# Fitting a nanobody to a PqqD family protein

One target tyrosine stood out at this site, touched by three framework residues of the starting nanobody and paired, backbone to backbone, with its CDR3 loop. The target was a PqqD family protein from unclassified Anderseniella.

Target sequence: MSQQNIKSDSILIRTSQLPAAELGPDDTVLLDAERGVYYGLEGPARQIWEKLGEETTLDDICNSLIKEYDVERAQCESDTRAFLGELIENGLVKVR

Starting nanobody: QVQLQESGGGLVQAGGSLRLSCAASGRTSSISYIGWFRQAPGKEREFVTAIRWSDGSTNYADSVKGRFTISRDNAKNTAYLQMNSLKPEDTAVYYCAGLERNEESLLKEFEYWGQGTQVTVSS

Here is the predicted structure of the unmutated complex.
């Protein structure tokens, strides 16, 4: 709900760099020891997080994801927008 | 609604072995990974190893590869950590943790944690 206003060309970037470890073949654990929170990023969530290491947009993220996953563009945009909203709500990503 | 209980910690001499257990109860179908983390005195909690519940695939932190083995017994909803060739640097409180499966959200947390079990490796 709160992230329906992310435009396809809004500039997105991580708010900080968290330590990370490999959780599985395509999955990552993020370690936020200061807050005591340990996130698991599975599959496309890991890829989105990696893209957010530099300034990027929803459009660029989805261009990358549809090359690797069998998903329609509209669904990719919807799912990615929802995930970005969760990241923003948790203070992990900002819109510039 | 998942509860995790570690057991098997203790005091062991360097070069020795211990086996930790993590028994899961409650709605265990809500877990995608069981992981082991550890925290030594004065240090931040660090990732040790994890096993994916759906297919049993595993991964290990570099510091424990070749010495530690994670496994599971699905019938008992229990994960095991076999620790061999223990070193004093392995001394820590070991925690098991569960990554919640939530198919409606891509941002997931290790929400379920055991109380921790102490492993002390003497030289």
């Amino acid at each position: 709900m709160s992230q329906q206003n992310i435009k396809s060309d809004s500039i997105l970037i991580r708010t900080s760099q968290l330590p990370a470890a490999e959780l599985g073949p395509d999955d990552t654990v993020l370690l936020d020891a200061e807050r005591g929170v340990y996130y698991g990023l599975e599959g496309p969530a890991r890829q989105i997080w990696e893209k957010l290491g530099e300034e990027t947009t929803l459009d660029d993220i989805c261009n990358s994801l549809i090359k690797e996953y069998d998903v329609e563009r509209a669904q990719c945009e919807s799912d990615t927008r929802a995930f970005l909203g969760e990241l923003i709500e948790n203070g992990l990503v900002k819109v510039r | 609604q998942v509860q995790l209980q570690e057991s098997g910690g203790g005091l062991v001499q360097a070069g020795g072995s211990l086996r930790l257990s993590c028994a899961a109860s409650g709605r265990t179908s809500s877990i995608s990974y069981i992981g082991w983390f550890r925290q030594a005195p004065g240090k931040e909690r660090e990732f040790v190893t994890a096993i994916r519940w759906s297919d049993g695939s595993t991964n290990y932190a570099d510091s424990v590869k070749g010495r530690f083995t994670i496994s599971r017994d699905n019938a008992k909803n229990t994960a095991y950590l076999q620790m061999n060739s223990l070193k004093p640097e392995d001394t820590a409180v070991y925690y098991c943790a569960g990554l919640e499966r939530n198919e409606e959200s891509l941002l997931k947390e290790f929400e379920y944690w055991g109380q921790g079990t102490q492993v002390t490796v003497s030289s």

Nothing was measured in a lab: every structure and outcome came from computational prediction. Residues are numbered sequentially along each chain, not by an antibody scheme. Replacements were always in the binder, and each mutant was compared with the working design, the best so far.

## CDR3 and the flanking loops

The first mutant combined Y33I, N102S, L106G and K108L. Binder Y33 had hydrogen-bonded to target D27, L106 had touched target F83, and K108 had formed a salt bridge with target E42, while N102 had no regular partner. The result was a far poorer predicted binder. It could not be placed reliably on the target, leaving the cause unresolved.

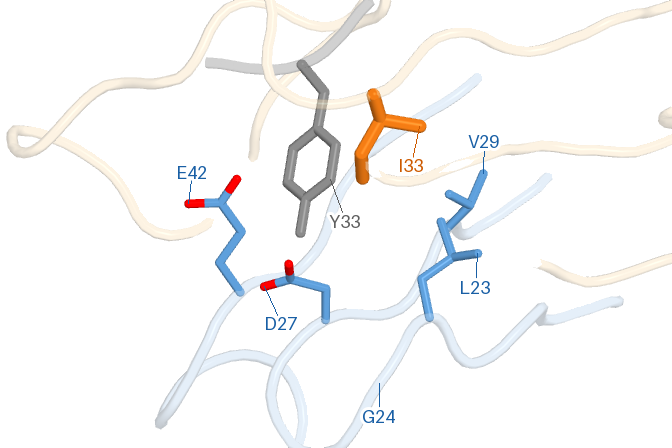
Y33I near target L23, D27 and E42, with the old side chain gray, the new one orange and target residues blue. Only one of the repeated predictions is pictured each time, with dashes for its possible hydrogen bonds; the discussion ignores those that don't recur across predictions.

S32A, S57N, N59T and L106M came next. The two serines had grazed target E42 and P25, N59 had bonded to the backbone of target E22, and L106 had rested on target F83. This mutant was a much poorer predicted binder. M106 reached target P44 and A45, but binder F37 and F47 lost target V29, so losses in the framework may have outweighed local gains.

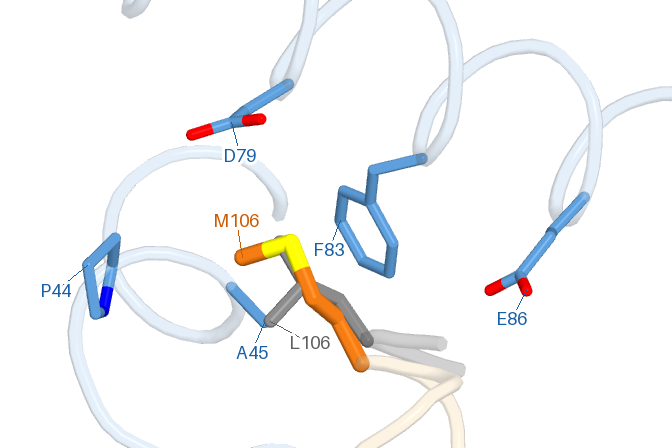
L106M beside target P44, A45 and F83.

N59Y and L107V changed the asparagine at target E22 and a leucine nestled among target Y39, F83, E86, L87, N90 and L92. Together they gave a far poorer predicted binder, with no dependable placement. Valine may have been too short for that largely hydrophobic pocket, though its effect was not isolated.

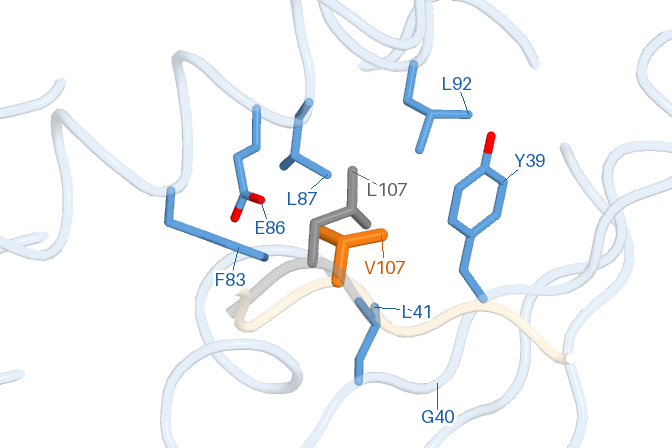
L107V among target Y39, F83, L87 and L92.

E109I replaced a glutamate lying against target V37 and Y39. The mutant was a better predicted binder and became the working design. I109 packed on target Y39 without adding partners, so the benefit plausibly came from removing a charge beside nonpolar side chains on an acidic target.

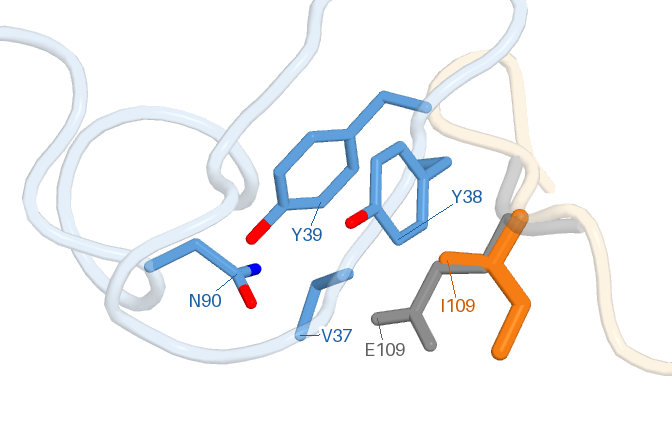
E109I beside target V37, Y38 and Y39.

## The acidic edge and the helical pocket

R52K altered an arginine that had formed a salt bridge with target D27. Although the charge was preserved, this was a far poorer predicted binder. Lysine only brushed target D27, suggesting that in this setting it could not reproduce the reach and bonding geometry of arginine.

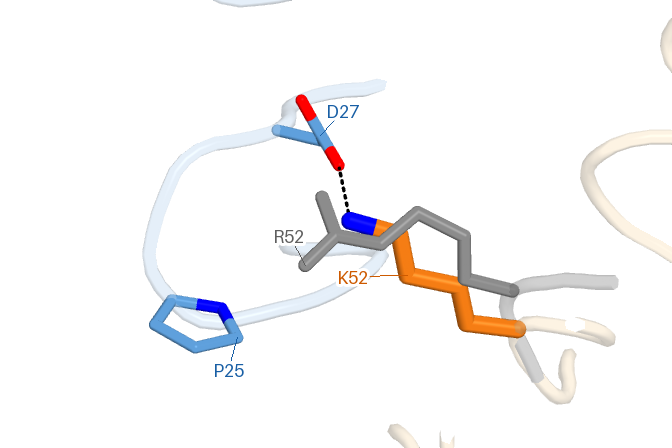
R52K near target P25 and D27.

L107K put a lysine in place of the leucine enclosed by target Y39, F83, L87 and L92. A much poorer predicted binder resulted, and its position on the target was uncertain. The likely cause was the cost of burying a charge among hydrophobic side chains.

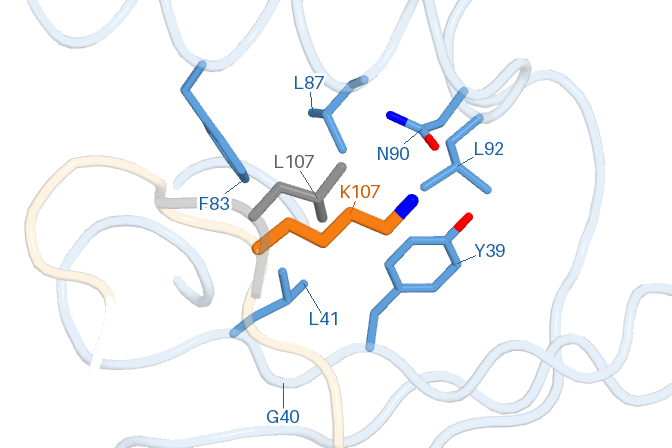
L107K, overlaid on the earlier pose, among target Y39, F83 and L87.

R52K was then paired with L106M, changing the arginine at target D27 and the leucine on target F83. The pair made a better predicted binder, and both joined E109I in the working design. K52 still made only glancing contact, but M106 spread over target P44, A45 and F83, its backbone bonding to target E86. Comparison with R52K alone credited the methionine, whose long, flexible chain probably suited this helical surface. Context mattered, since L106M had not sufficed alongside S32A, S57N and N59T.

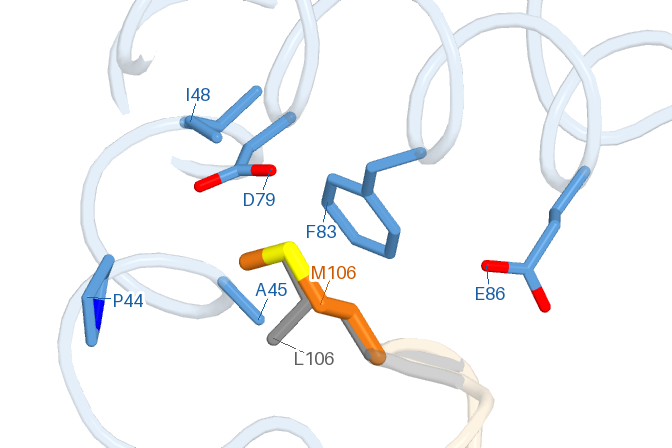
L106M with target P44, A45, F83 and E86.

Another mutant carried Y33F, L99F, L107Y and K108Q. Binder Y33 had touched target L23 and D27, L99 and K108 had met target G40, and L107 had filled the pocket. It proved a far poorer predicted binder, without a trustworthy modelled complex. Tyrosine may have fitted the pocket badly, but any of the four could have contributed.

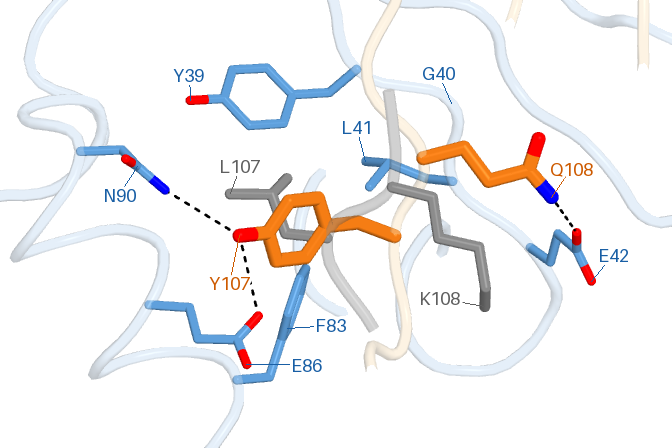
L107Y and K108Q near target Y39, G40, E42 and F83.

## CDR3 along the target strand

S105N, M106P, L107E and F110V all fell in CDR3. S105 and the M106 backbone had bonded to target E86, L107 had occupied the pocket, and F110 had covered target L23, V29 and Y38. This was a much poorer predicted binder, with no clear docking position. Proline cannot donate a backbone hydrogen bond, and glutamate would bring negative charge near target E86, so both were plausible liabilities.

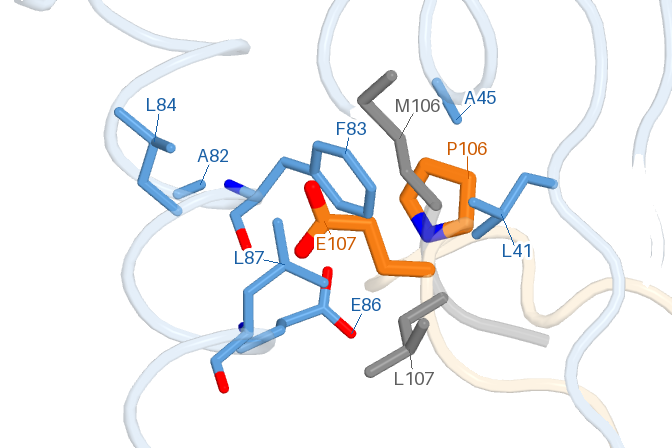
L107E and M106P, overlaid on the earlier pose, near target A45, F83 and E86.

N59H, M106F, L107I and F110G changed the residues contacting target E22, the helical surface, the pocket and target Y38, respectively. The combination yielded a far poorer predicted binder that found no convincing orientation. Losing the ring of binder F110 probably removed useful packing, though even the conservative isoleucine could not be cleared of blame.

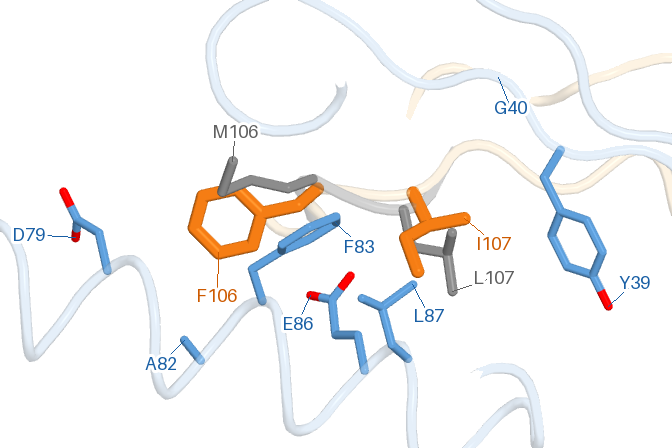
L107I and M106F near target Y39, F83 and L87.

L99N, L107A, I109Q and F110R replaced four hydrophobic residues that had lain along the target strand from V37 to G40. The mutant was a far poorer predicted binder. Its contacts could not be read reliably, but smaller or more polar side chains would presumably cover this surface less well.

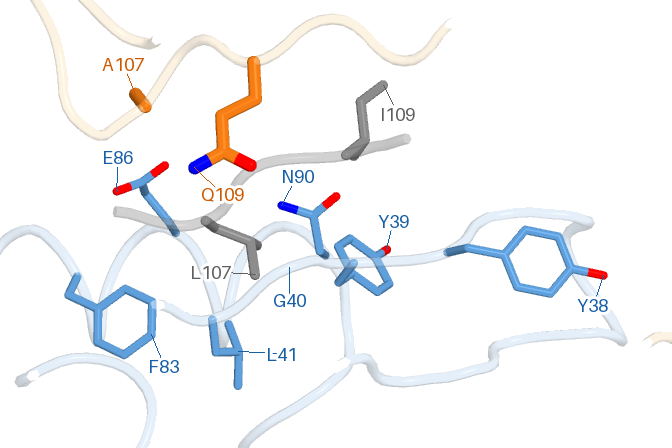
L107A and I109Q, overlaid on the earlier pose, near target Y38, Y39 and F83.

L99I and K108L changed two neighbours of target G40, which L99 had packed against and K108 had held through a backbone hydrogen bond. They produced a much poorer predicted binder. L108 kept that bond and packed on target G40 and E42, but I99 made no lasting contact and binder F110 lost target L23. Looser packing around the strand may have been responsible.

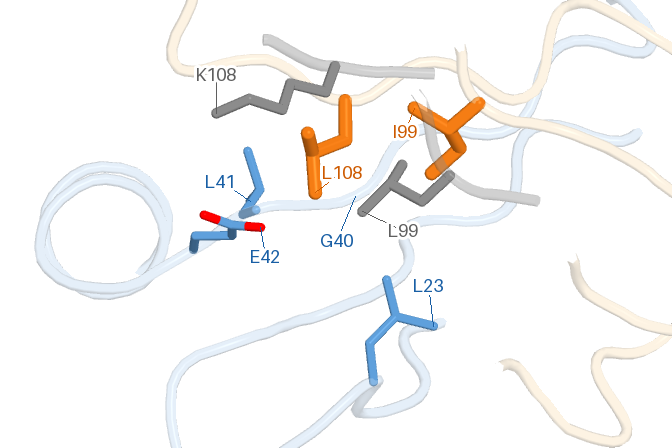
K108L and L99I beside target L23, G40 and E42.

## CDR1, CDR2 and the hydrophobic patches

Y33H, S57A, S105T and F110L were made together. Binder Y33 and S105 had bonded to target D27 and E86, S57 had lacked a steady partner, and F110 had spanned target L23, V29 and Y38. The outcome was a far poorer predicted binder. H33 kept its hydrogen bond, but T105 made none, and L110 held only target Y38. Either loss could have mattered.

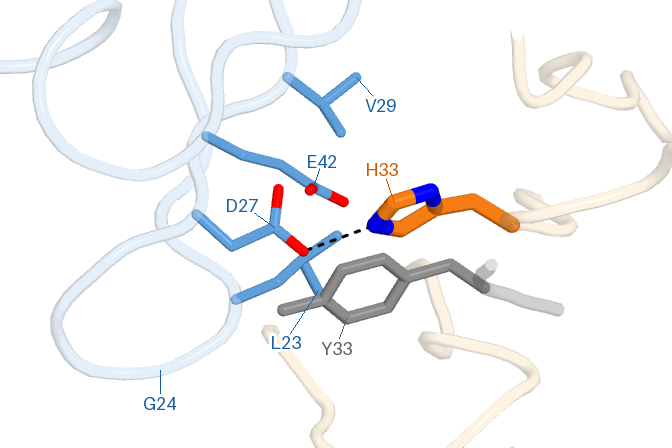
Y33H near target L23, D27 and V29.

K52M and L107Y replaced the lysine skimming target D27 and E42 and the pocket leucine. This mutant was also a much poorer predicted binder. M52 had no consistent contact. Y107 reached target L41 and bonded to target N90, but lost target L87 and L92, while binder M106 lost its bond to target E86. The larger ring seemed to seat the loop differently.

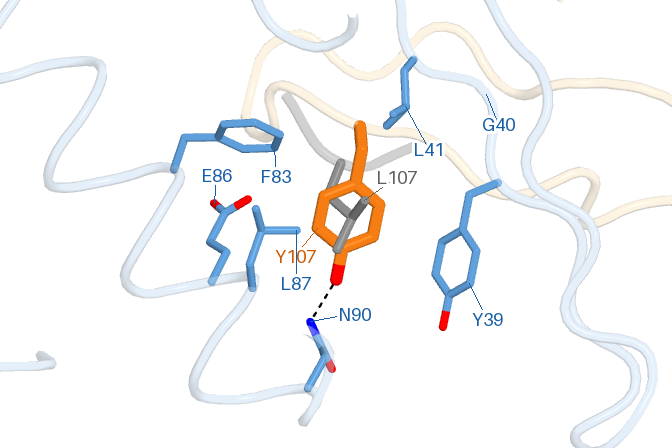
L107Y among target Y39, L41, F83 and N90.

Y33F and D55S were combined with L99I and K108L. Binder Y33 had touched target L23 and bonded to target D27, D55 had no stable contact, and L99 and K108 had flanked target G40. This was a better predicted binder, and all four replacements entered the working design. F33 gave up the hydrogen bond but packed on target L23, D27, V29 and E42, while L108 kept the backbone pairing.

Because L99I and K108L had fared badly by themselves, the difference lay with Y33F, D55S or both. Phenylalanine may have settled better onto the hydrophobic patch. S55 made no steady contact, but removing a negative charge could have eased repulsion from the acidic target.

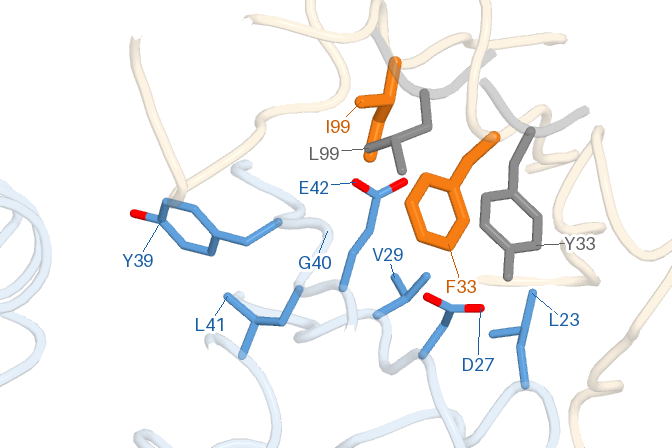
Y33F and L99I near target L23, V29, G40 and E42.

F33G and N59L removed that phenylalanine ring and an asparagine that had lain along target A21, E22 and L23, bonding to the E22 backbone. The mutant was a far poorer predicted binder. The nanobody shifted, with G33 out of steady contact and L59 against target D27, suggesting that one or both old residues had helped set its orientation.

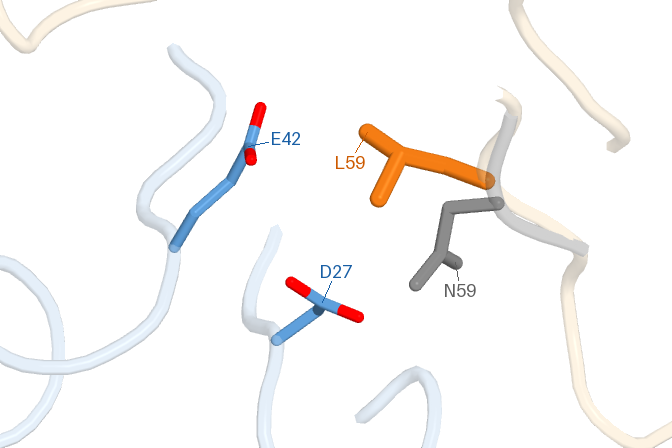
N59L near target D27 and E42, with the old binder overlaid on the new pose.

## The whole interface

The best design carried Y33F, R52K, D55S, L99I, L106M, K108L and E109I. It was a far better predicted binder than the starting nanobody, and its interface was modelled with confidence.

Final nanobody: QVQLQESGGGLVQAGGSLRLSCAASGRTSSISFIGWFRQAPGKEREFVTAIKWSSGSTNYADSVKGRFTISRDNAKNTAYLQMNSLKPEDTAVYYCAGIERNEESMLLIFEYWGQGTQVTVSS

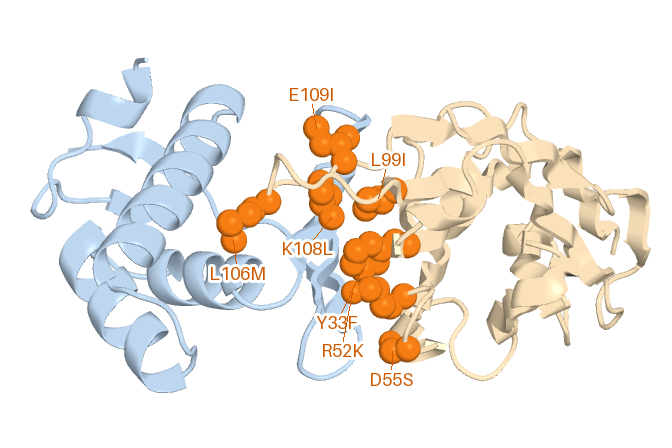
The final complex, with the target pale blue, the binder pale orange and side chains that differ from the start as orange spheres.

The predictions favored a hydrophobic CDR3, with leucine at binder position 107 in the pocket, methionine at 106 on the helices, isoleucine at 109 against target Y39 and phenylalanine at 110 over target V29 and Y38. Backbone hydrogen bonds from binder 108 and 110 aligned the loop with the target strand, and binder S105 bonded to target E86.

Outside CDR3, they favored an aromatic ring at binder position 33 and asparagine at 59. Position 52 stayed positive, forming salt bridges with target D27 and E42 in the final model, although lysine was accepted there only alongside M106.

The clearest thing to avoid was a charge in the pocket, as L107K showed. Every mutant that replaced binder L107, F110 or N59 was a poorer predicted binder, though nearly all carried other changes. Elsewhere, replacements needed judging in combination, because R52K and the pair L99I and K108L each lost ground alone yet belonged to the best design.